Designing a minibinder against a Rheinheimera DUF6265 protein

The site on this DUF6265 domain-containing protein from Rheinheimera poses a problem of mixed chemistry. Its strands and loops expose greasy side chains among charged and polar ones, so a binder has to cover the former without depriving the latter of hydrogen-bond partners.

Target sequence: MLRLVLIPFSLLLSQPCQAECSPATVLAGHWQSDANQKGSYWQEQWSKLDVNNWQGQGRTVNQAGAETGREELRLLRMSGQWFYLAKVSHNPLPVAFALTECSASRLQFDNPAHDFPKRLVYQADNDRLSVDVSDGAGKGFQLKFKRQTSQ

Starting binder, 83 residues: MKEKIKKLVALMESASKKYPDVLEFYSSGDIYALYVKKKGLFIILDEEYEQVFFHKKGGSITSSKLDDKKYKKLLSFLKKLLK

Predicted starting complex, target first:
């Protein structure tokens, strides 16, 4: 008499394909960079307009507390693709970057057709955030931020 | 050019409603977009700056100021999608 052998079903577990990608969650809030040698620093603030559209503002502030530069920033999500738009005050038009790499703590946005920058890499660590602004080949600069209290 | 952008947006929305399995329409604030699934192509209109962006999935992103020449080309493309 043949005995029934139960084969455990657990042999083929599909793993989650990827970590949740949420650029807006990584960037949300108010951020201030370290001051440079001249006492100037960057502030960057992100807020939600809707689930697929987040608005950001970047400001350069000098030692005297005056705004000397401004960027209007945007994160857009369309069919699982994220886009980063940056409008700097001295350019007449925004530049768009596509999200090409994303994890819980790291975001890479690319536009190889732009002169500079071609790449933005945000790296988050709790209340710290850095952005590498580069040509994708090692030429660029980094800003290091600390989260600010919004209240 | 703002009126021409409104016409393009109307065509994007109409095309996505007619062919929802291959076209997706997005709208938020001054940003309007159409995703053409078969081509992996995003077409993004920024009404504030009168600008168009193109992104092919897995590729680069390009952009330009929307002028009459680009408007006519994009209009013709969107009308073909409706057919």
């Amino acid at each position: 008499m043949l005995r029934l052998v139960l084969i455990p079903f657990s042999l083929l577990l599909s793993q989650p394909c990827q970590a949740e990608c949420s650029p807006a969650t990584v960037l949300a809030g108010h951020w201030q960079s370290d001051a440079n040698q001249k006492g100037s620093y960057w502030q960057e603030q992100w807020s939600k307009l809707d689930v697929n559209n987040w608005q950001g503002q970047g400001r350069t502030v000098n030692q005297a507390g005056a705004e000397t530069g401004r960027e209007e920033l945007r994160l857009l999500r369309m069919s699982g693709q994220w886009f980063y738009l940056a409008k700097v005050s001295h350019n007449p038009l925004p530049v768009a970057f596509a999200l090409t790499e994303c994890s819980a703590s790291r975001l890479q946005f690319d536009n190889p057709a732009h002169d500079f920058p071609k790449r933005l890499v945000y790296q988050a660590d709790n209340d710290r955030l850095s952005v590498d602004v580069s040509d994708g080949a090692g030429k660029g600069f980094q800003l290091k931020f600390k989260r600010q209290t919004s209240q | 050019m703002k009126e021409k952008i409104k016409k393009l947006v109307a065509l994007m929305e109409s095309a996505s409603k007619k062919y929802p399995d291959v076209l997706e329409f997005y709208s938020s604030g001054d940003i309007y977009a159409l995703y053409v699934k078969k081509k992996g192509l995003f077409i993004i209109l920024d009404e504030e700056y009168e600008q168009v962006f193109f992104h092919k999935k897995g590729g680069s992103i390009t952009s330009s100021k929307l002028d009459d020449k680009k408007y006519k080309k994009l209009l013709s493309f969107l009308k073909k999608l409706l057919k």

All structures and outcomes here come from computation, not from laboratory measurement. Each variant is built on, and compared with, the best design so far, called the reference. Replacements are always in the binder.

Q: Binder His55, on the fourth strand, packs against target Gln81 and Phe83. Might the His55→Leu variant be expected to bind more poorly?

A: Yes, poorer binding is expected. Leucine keeps only target Phe83, and binder Ile44 and Ile61 lose touch with that ring, although binder Glu48 gains a salt bridge to target Arg74. A purely greasy side chain may be a poor neighbor for the Gln81 amide.

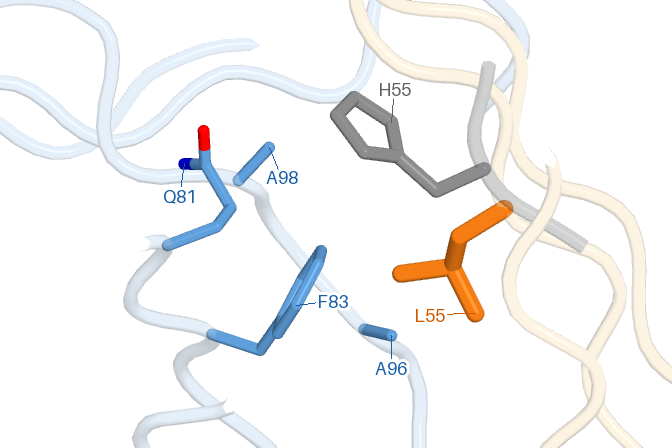
His55→Leu beside target Gln81 and Phe83, with the old side chain gray, the new one orange and target residues blue. Throughout, dashed lines are the polar contacts of just the one model drawn; only those that persist from model to model count as bonds in the text.

Q: On the first strand, Tyr26 touches target Met78 and Ser79. On the third, Phe42 covers target Met78, Ser79, Gln81 and Phe83, and Ile44 meets Met78 and Phe83. True or false: the Tyr26→Glu, Phe42→Lys, Ile44→Leu variant is predicted to bind less tightly.

A: True, it should bind less tightly. Glu26 hydrogen-bonds to target Ser79, but Lys42 gives up Met78 and Phe83, and Leu44 gives up Met78. Uncovering this hydrophobic patch is a likely cost.

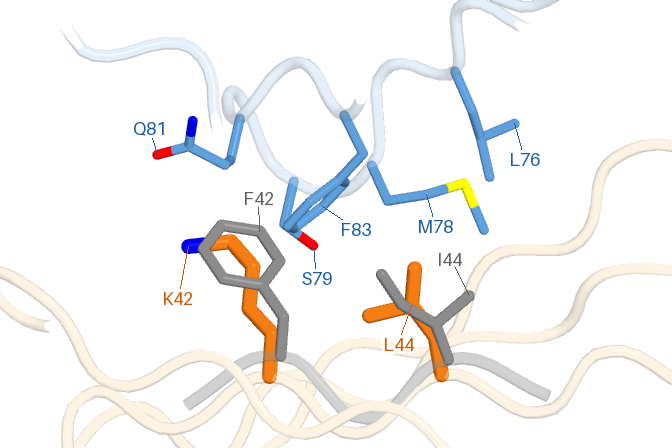
Phe42→Lys and Ile44→Leu near target Met78, Ser79, Gln81 and Phe83.

Q: Loop residues Gly29 and Ser60 graze target Asn53 and pack against target Pro112, respectively. Does combining Gly29→Tyr and Ser60→Asp with His55→Asp, beside target Gln81 and Phe83, strengthen predicted binding?

A: No, it stays about the same. Tyr29 reaches target Leu49, Asp55 keeps only Phe83, and Asp60 has no lasting partner. Gains may offset losses, but losing the Gln81 contact evidently need not be costly.

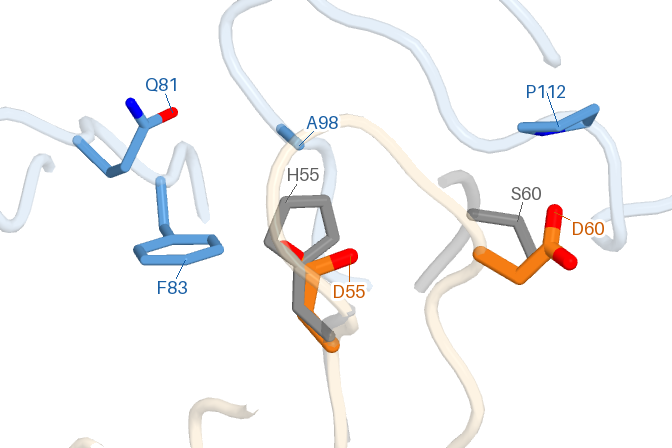
His55→Asp and Ser60→Asp near target Gln81, Phe83 and Pro112.

Q: Glu24 hydrogen-bonds to target Ser79, Phe42 covers the Met78 and Phe83 patch, and loop residue Tyr49 rests on target Lys87 and Pro94. Might the Glu24→Gln, Phe42→Ile, Tyr49→Leu variant be expected to bind more poorly?

A: Yes, far poorer binding is expected. The binder cannot be placed on the target with confidence, so no new contacts can be read. Removing aromatic rings from separate parts of the interface may be responsible.

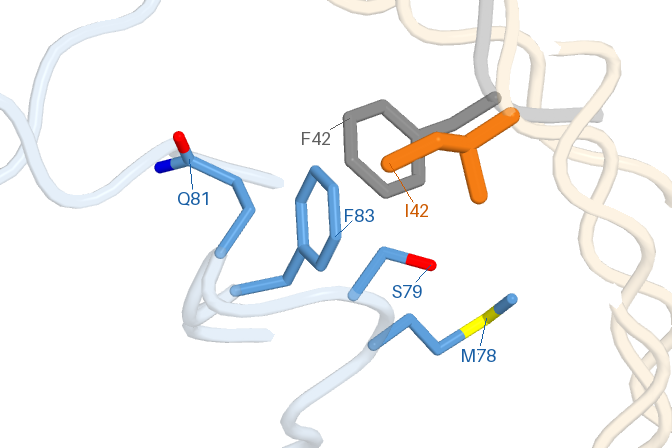
Phe42→Ile with target Met78, Ser79, Gln81 and Phe83.

Q: Ile31, on the second strand, packs against target Arg74 and Leu76, while Phe42 and His55 share target Gln81 and Phe83. True or false: the Ile31→Met, Phe42→Tyr, His55→Tyr variant is predicted to bind less tightly.

A: False; modelled binding is roughly equal. Met31 retains only target Leu76. Both tyrosines preserve the old packing, with Tyr42 adding a hydrogen bond to the target Ser79 backbone and Tyr55 reaching target Ala98. Rings with a polar edge seem acceptable here.

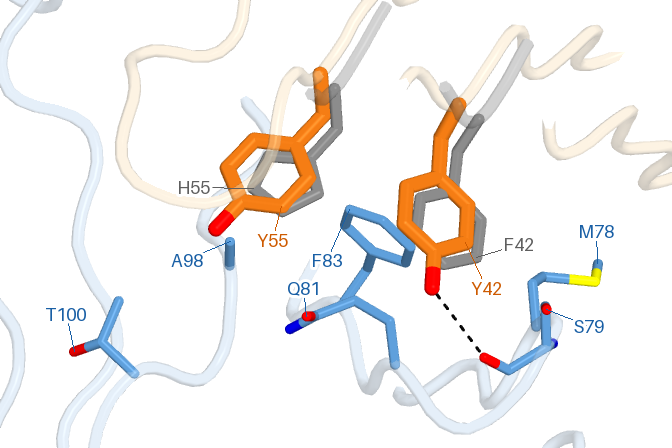
Phe42→Tyr and His55→Tyr near target Ser79, Gln81, Phe83 and Ala98.

Q: Ala33, on the second strand, sets its methyl group against target Met78. Does Ala33→Gly strengthen predicted binding?

A: Yes, it does, and this variant becomes the reference. Glycine hardly reaches Met78, while binder Tyr26 shifts from target Ser79 to Asn52, hydrogen-bonding to its backbone. The extra room may let the binder settle differently, though the contacts do not clearly explain the gain.

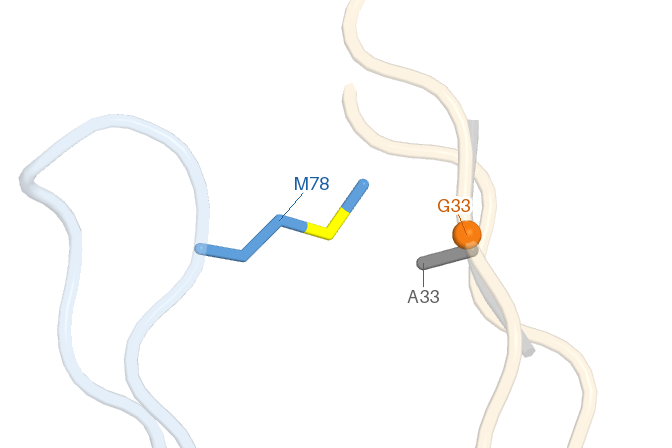
Ala33→Gly beside target Met78.

Q: Phe42 now packs against target Met78, Gln81 and Phe83. Might the variant with Phe42→Tyr alone be expected to bind more poorly?

A: No; binding should be similar. Tyrosine keeps that packing and hydrogen-bonds to the target Ser79 backbone, while binder Asp30 loses a salt bridge to target Arg74. The new bond may merely repay the cost of taking the hydroxyl out of water.

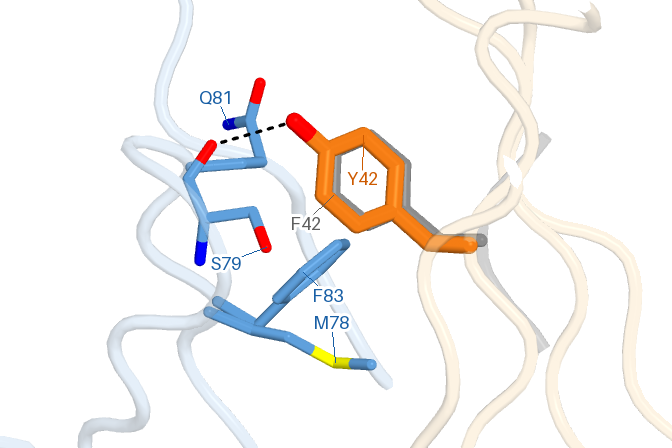
Phe42→Tyr among target Met78, Ser79, Gln81 and Phe83.

Q: Ile31 lies on target Arg74 and Leu76, Phe42 on Met78, Gln81 and Phe83, and loop residue Ile61 on Phe83, Ala96, Phe97 and Ala98. True or false: the Ile31→Glu, Phe42→Met, Ile61→Leu variant is predicted to bind less tightly.

A: True, a looser complex is predicted. Glu31 gains a salt bridge to target Arg74 and a hydrogen bond to Asn53, but Met42 holds only Met78, and Leu61 only Ala96 and Phe97. The polar gains apparently cannot make up for thinner packing around Phe83.

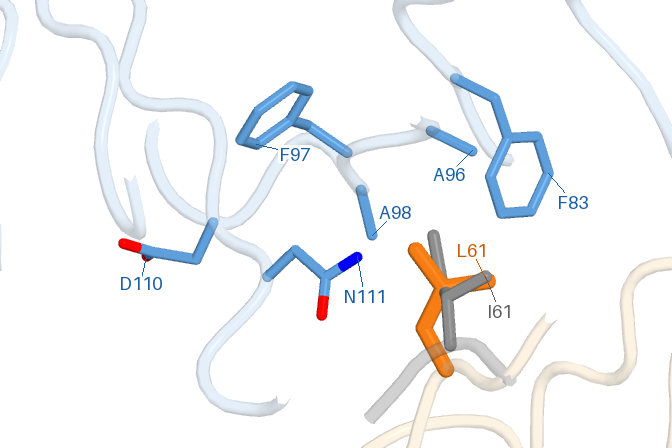
Ile61→Leu near target Phe83, Ala96, Phe97 and Ala98.

Q: Tyr26 touches target Asn52, Arg77 and Met78, Ser28 hydrogen-bonds to target Asp50 and Asn53, and Ile61 covers the patch around target Ala96. Does the combination Tyr26→Phe, Ser28→Ala, Ile61→Phe strengthen predicted binding?

A: No, it stays about level. The hydrogen bonds of both hydroxyls disappear, but Phe26 adds target Leu76, the Ala28 backbone bonds to target Arg74, and Phe61 extends to target Asn111. Broader packing may compensate.

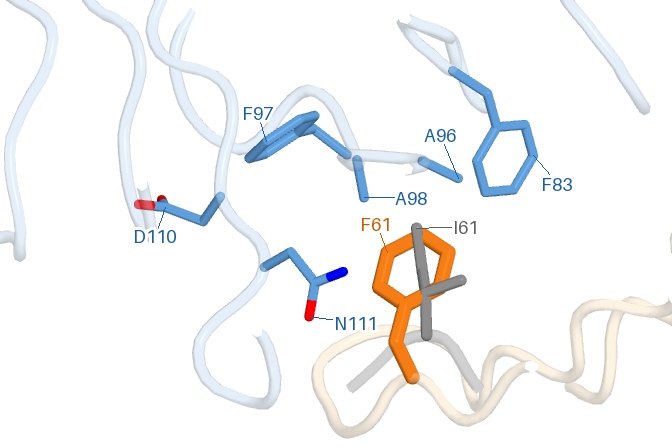
Ile61→Phe near target Phe83, Ala96, Phe97, Ala98 and Asn111.

Q: Phe42 and Ile61 both touch target Phe83, whereas Ser64, on the fifth strand, has no lasting target partner. Might the Phe42→Tyr, Ile61→Pro, Ser64→Tyr variant be expected to bind more poorly?

A: No; it should bind better, and all three replacements enter the reference. Tyr42 bonds to the target Ser79 backbone, and Tyr64 brushes target Leu93. Pro61 packs on target Ala96, Phe97, Ala98 and Asn111, its backbone hydrogen-bonding to Asn111, and binder Ser60 bonds to the target Ala113 backbone. Since Phe42→Tyr alone changes little, a better-seated loop is a plausible explanation, but the shares of Pro61 and Tyr64 cannot be separated.

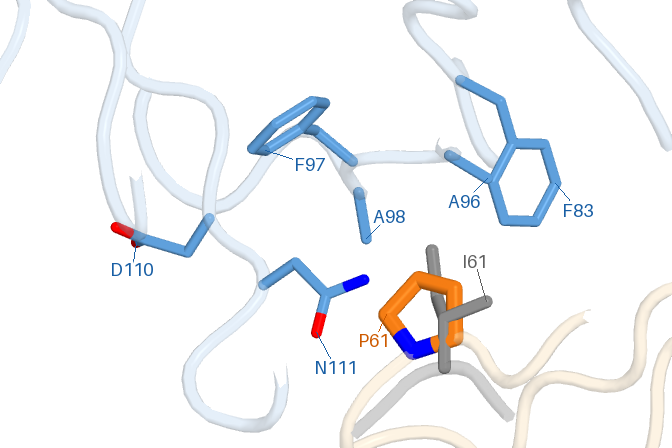
Ile61→Pro near target Ala96, Phe97, Ala98 and Asn111.

Q: Glu24, on the first strand, hydrogen-bonds to target Ser79. True or false: the Glu24→Asp variant is predicted to bind less tightly.

A: False; computed binding is roughly equal. The shorter carboxylate still reaches Ser79, which suggests some latitude in length.

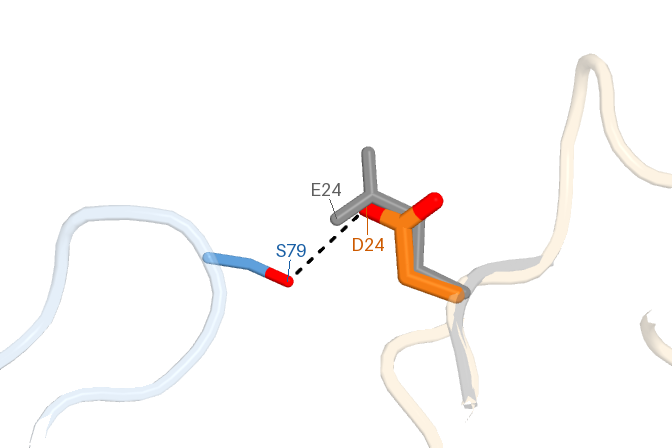
Glu24→Asp beside target Ser79.

Q: Pro61 sits on target Ala96, Phe97, Ala98 and Asn111. Does Pro61→Val strengthen predicted binding?

A: No, it stays about the same. Valine covers target Ala96 through Ala98, adds Phe83 and retains the backbone hydrogen bond to Asn111. Another compact hydrophobic side chain seems able to do the work of the proline ring.

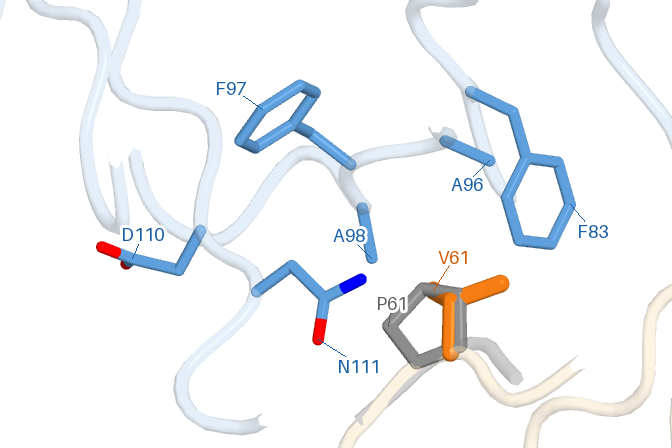
Pro61→Val near target Phe83, Ala96, Phe97, Ala98 and Asn111.

Q: On the second strand, Gly33 and Leu34 only graze target Met78, and Tyr35 packs against target Ser79. Might the Gly33→Tyr, Leu34→Arg, Tyr35→Trp variant be expected to bind more poorly?

A: Yes, much poorer binding is expected. Arg34 meets target Met78, but neither new ring finds a stable partner, and binder Tyr26 loses Met78 and its bond to target Asn52. So much added bulk probably upsets how this strand sits.

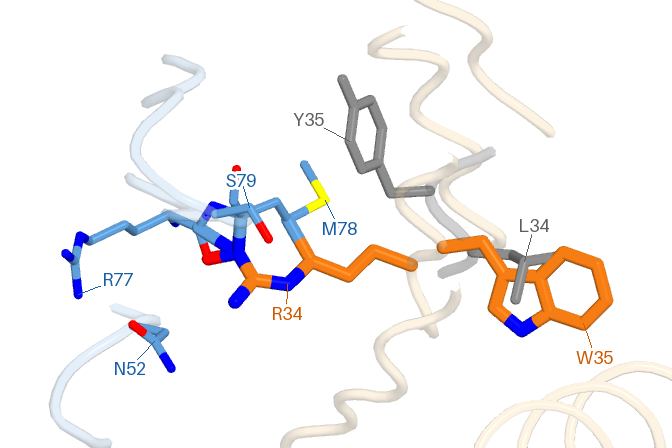
Leu34→Arg and Tyr35→Trp near target Met78 and Ser79.

Q: Loop residue Glu48 forms a salt bridge with target Arg74. On the fourth strand, Gln51 touches target Leu93 and hydrogen-bonds to the Pro94 backbone, and Phe53 covers target Phe83, Leu85 and Ala96. True or false: the Glu48→Ala, Gln51→Leu, Phe53→Trp variant is predicted to bind less tightly.

A: True, it should bind less tightly. Leu51 packs on target Leu93 and Pro94, and Trp53 adds target Leu76, but the salt bridge and hydrogen bond are gone. The added packing seems not to replace them.

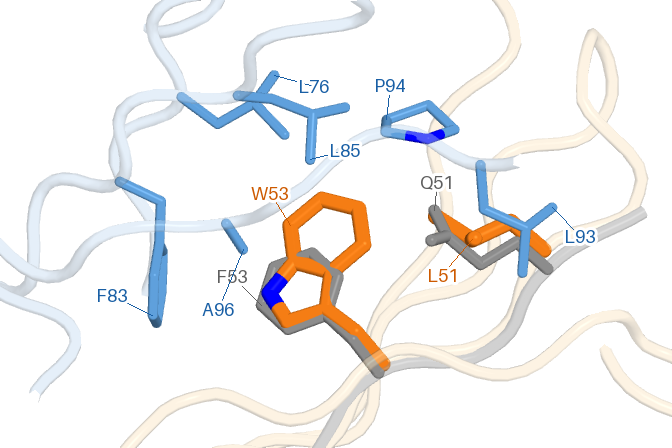
Phe53→Trp and Gln51→Leu near target Leu76, Phe83, Leu85, Leu93 and Pro94.

Q: Ile31 and Glu48 both engage target Arg74, Ile31 also meets target Leu76, and Tyr35 rests on target Ser79. Does the combination Ile31→Val, Tyr35→Arg, Glu48→Asp strengthen predicted binding?

A: No, it gets weaker. Arg35 still touches target Ser79, but Val31 keeps only Leu76 and Asp48 finds no regular partner. The shorter side chains appear to fall short of Arg74, although Arg35 could share the blame.

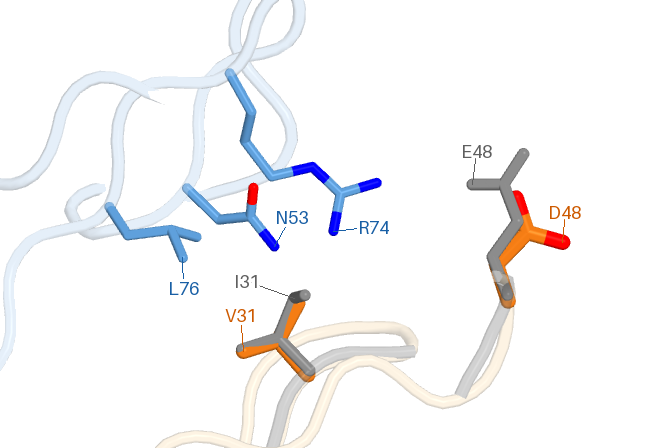
Ile31→Val and Glu48→Asp near target Arg74 and Leu76.

Q: Pro61 covers target Ala96 through Ala98 and bonds to Asn111 through its backbone. Might the Pro61→Glu variant be expected to bind more poorly?

A: Yes, binding should be far poorer. Glutamate only packs on target Asn111, and binder Ser60 loses target Ala113. A carboxylate probably fits badly on this nonpolar patch, especially with target Asp110 nearby.

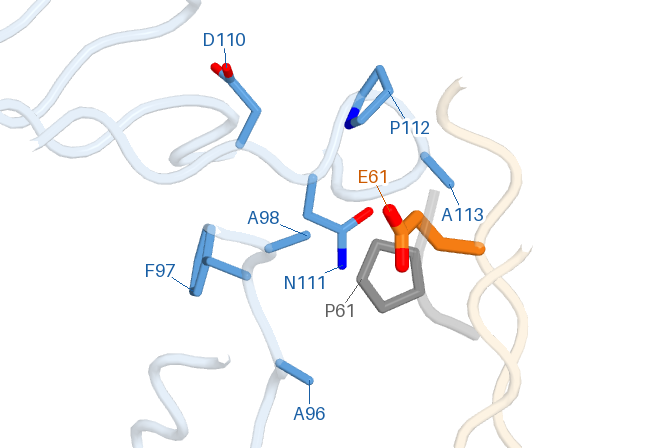
Pro61→Glu near target Ala96, Phe97, Ala98, Asp110 and Asn111.

Q: With Pro61 on that same patch in the reference, true or false: the Pro61→Thr variant is predicted to bind less tightly.

A: True, weaker binding is predicted. Threonine merely skims target Ala96, Ala98, Asn111 and Ala113, and the backbone bond to Asn111 is lost. It has nearly the shape of valine, which is tolerated, so its hydroxyl is the likely difficulty.

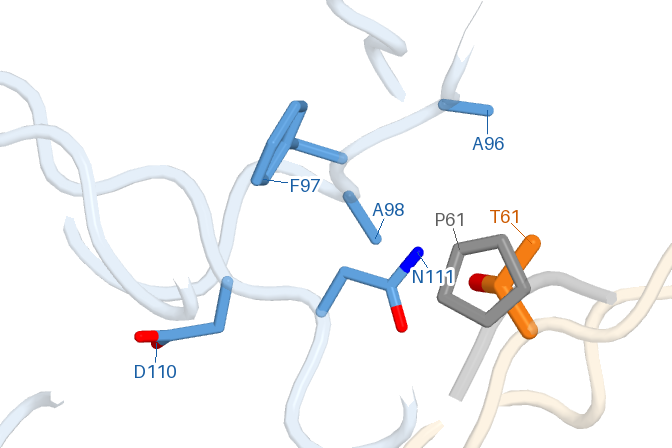
Pro61→Thr near target Ala96, Phe97, Ala98 and Asn111.

Q: Gly33 makes only faint contact with target Met78. Does Gly33→Ala strengthen predicted binding?

A: No, it stays about the same. Alanine packs on Met78 again, and binder Tyr26 trades its hydrogen bond to target Asn52 for one to Asp50. The earlier advantage of glycine is not evident here, so it may depend on the rest of the binder.

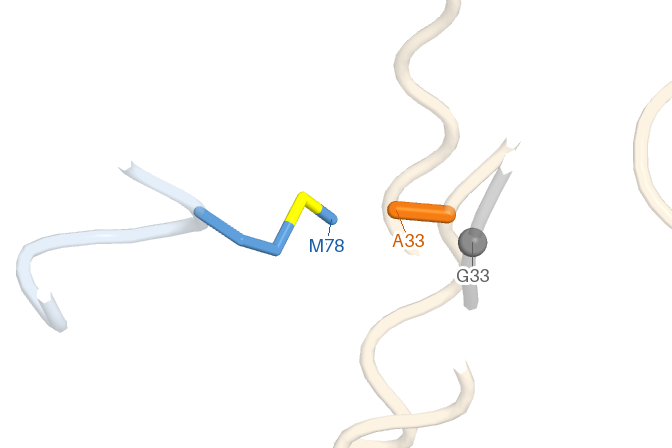
Gly33→Ala beside target Met78.

The best design overall carries Ala33→Gly, Phe42→Tyr, Ile61→Pro and Ser64→Tyr. It is predicted to bind better than the starting binder, with a confidently modelled interface.

Final sequence: MKEKIKKLVALMESASKKYPDVLEFYSSGDIYGLYVKKKGLYIILDEEYEQVFFHKKGGSPTSYKLDDKKYKKLLSFLKKLLK

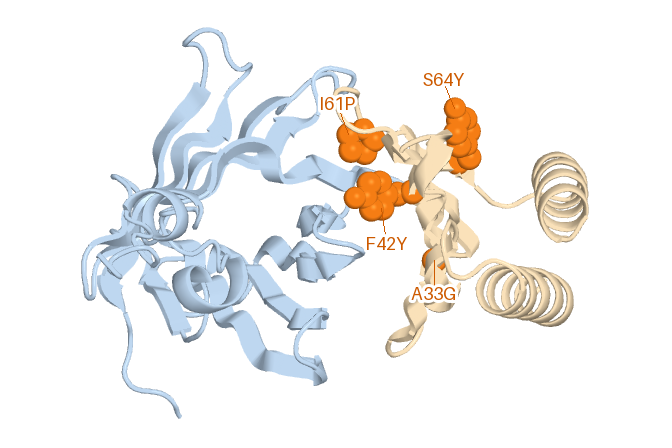
The whole final complex, with the target pale blue, the binder pale orange and the side chains that differ from the start as orange spheres.

The predictions favor hydrophobic cover for target Met78, Phe83, Leu85 and Ala96, supplied by phenylalanine or tyrosine at binder position 42 together with Ile44 and Phe53. Binder position 61, over target Ala96 through Ala98, prefers a nonpolar side chain such as proline or valine, with its backbone bonded to target Asn111. Position 33, facing target Met78, does well with glycine or alanine. Position 55 suits histidine and tolerates tyrosine or aspartate in the combinations tried.

Around this core, the favored design pairs binder Glu48 with target Arg74, Gln51 with the target Pro94 backbone, and a carboxylate at position 24 with target Ser79, while binder Ile31 and Tyr49 cover target Leu76 and Pro94. The case for keeping these rests mostly on grouped replacements and is less certain.

The predictions most directly disfavor glutamate or threonine at binder position 61 and leucine at 55. More tentatively, they argue against removing the ring at 42, crowding positions 33 to 35, or shortening the binder side chains that reach target Arg74.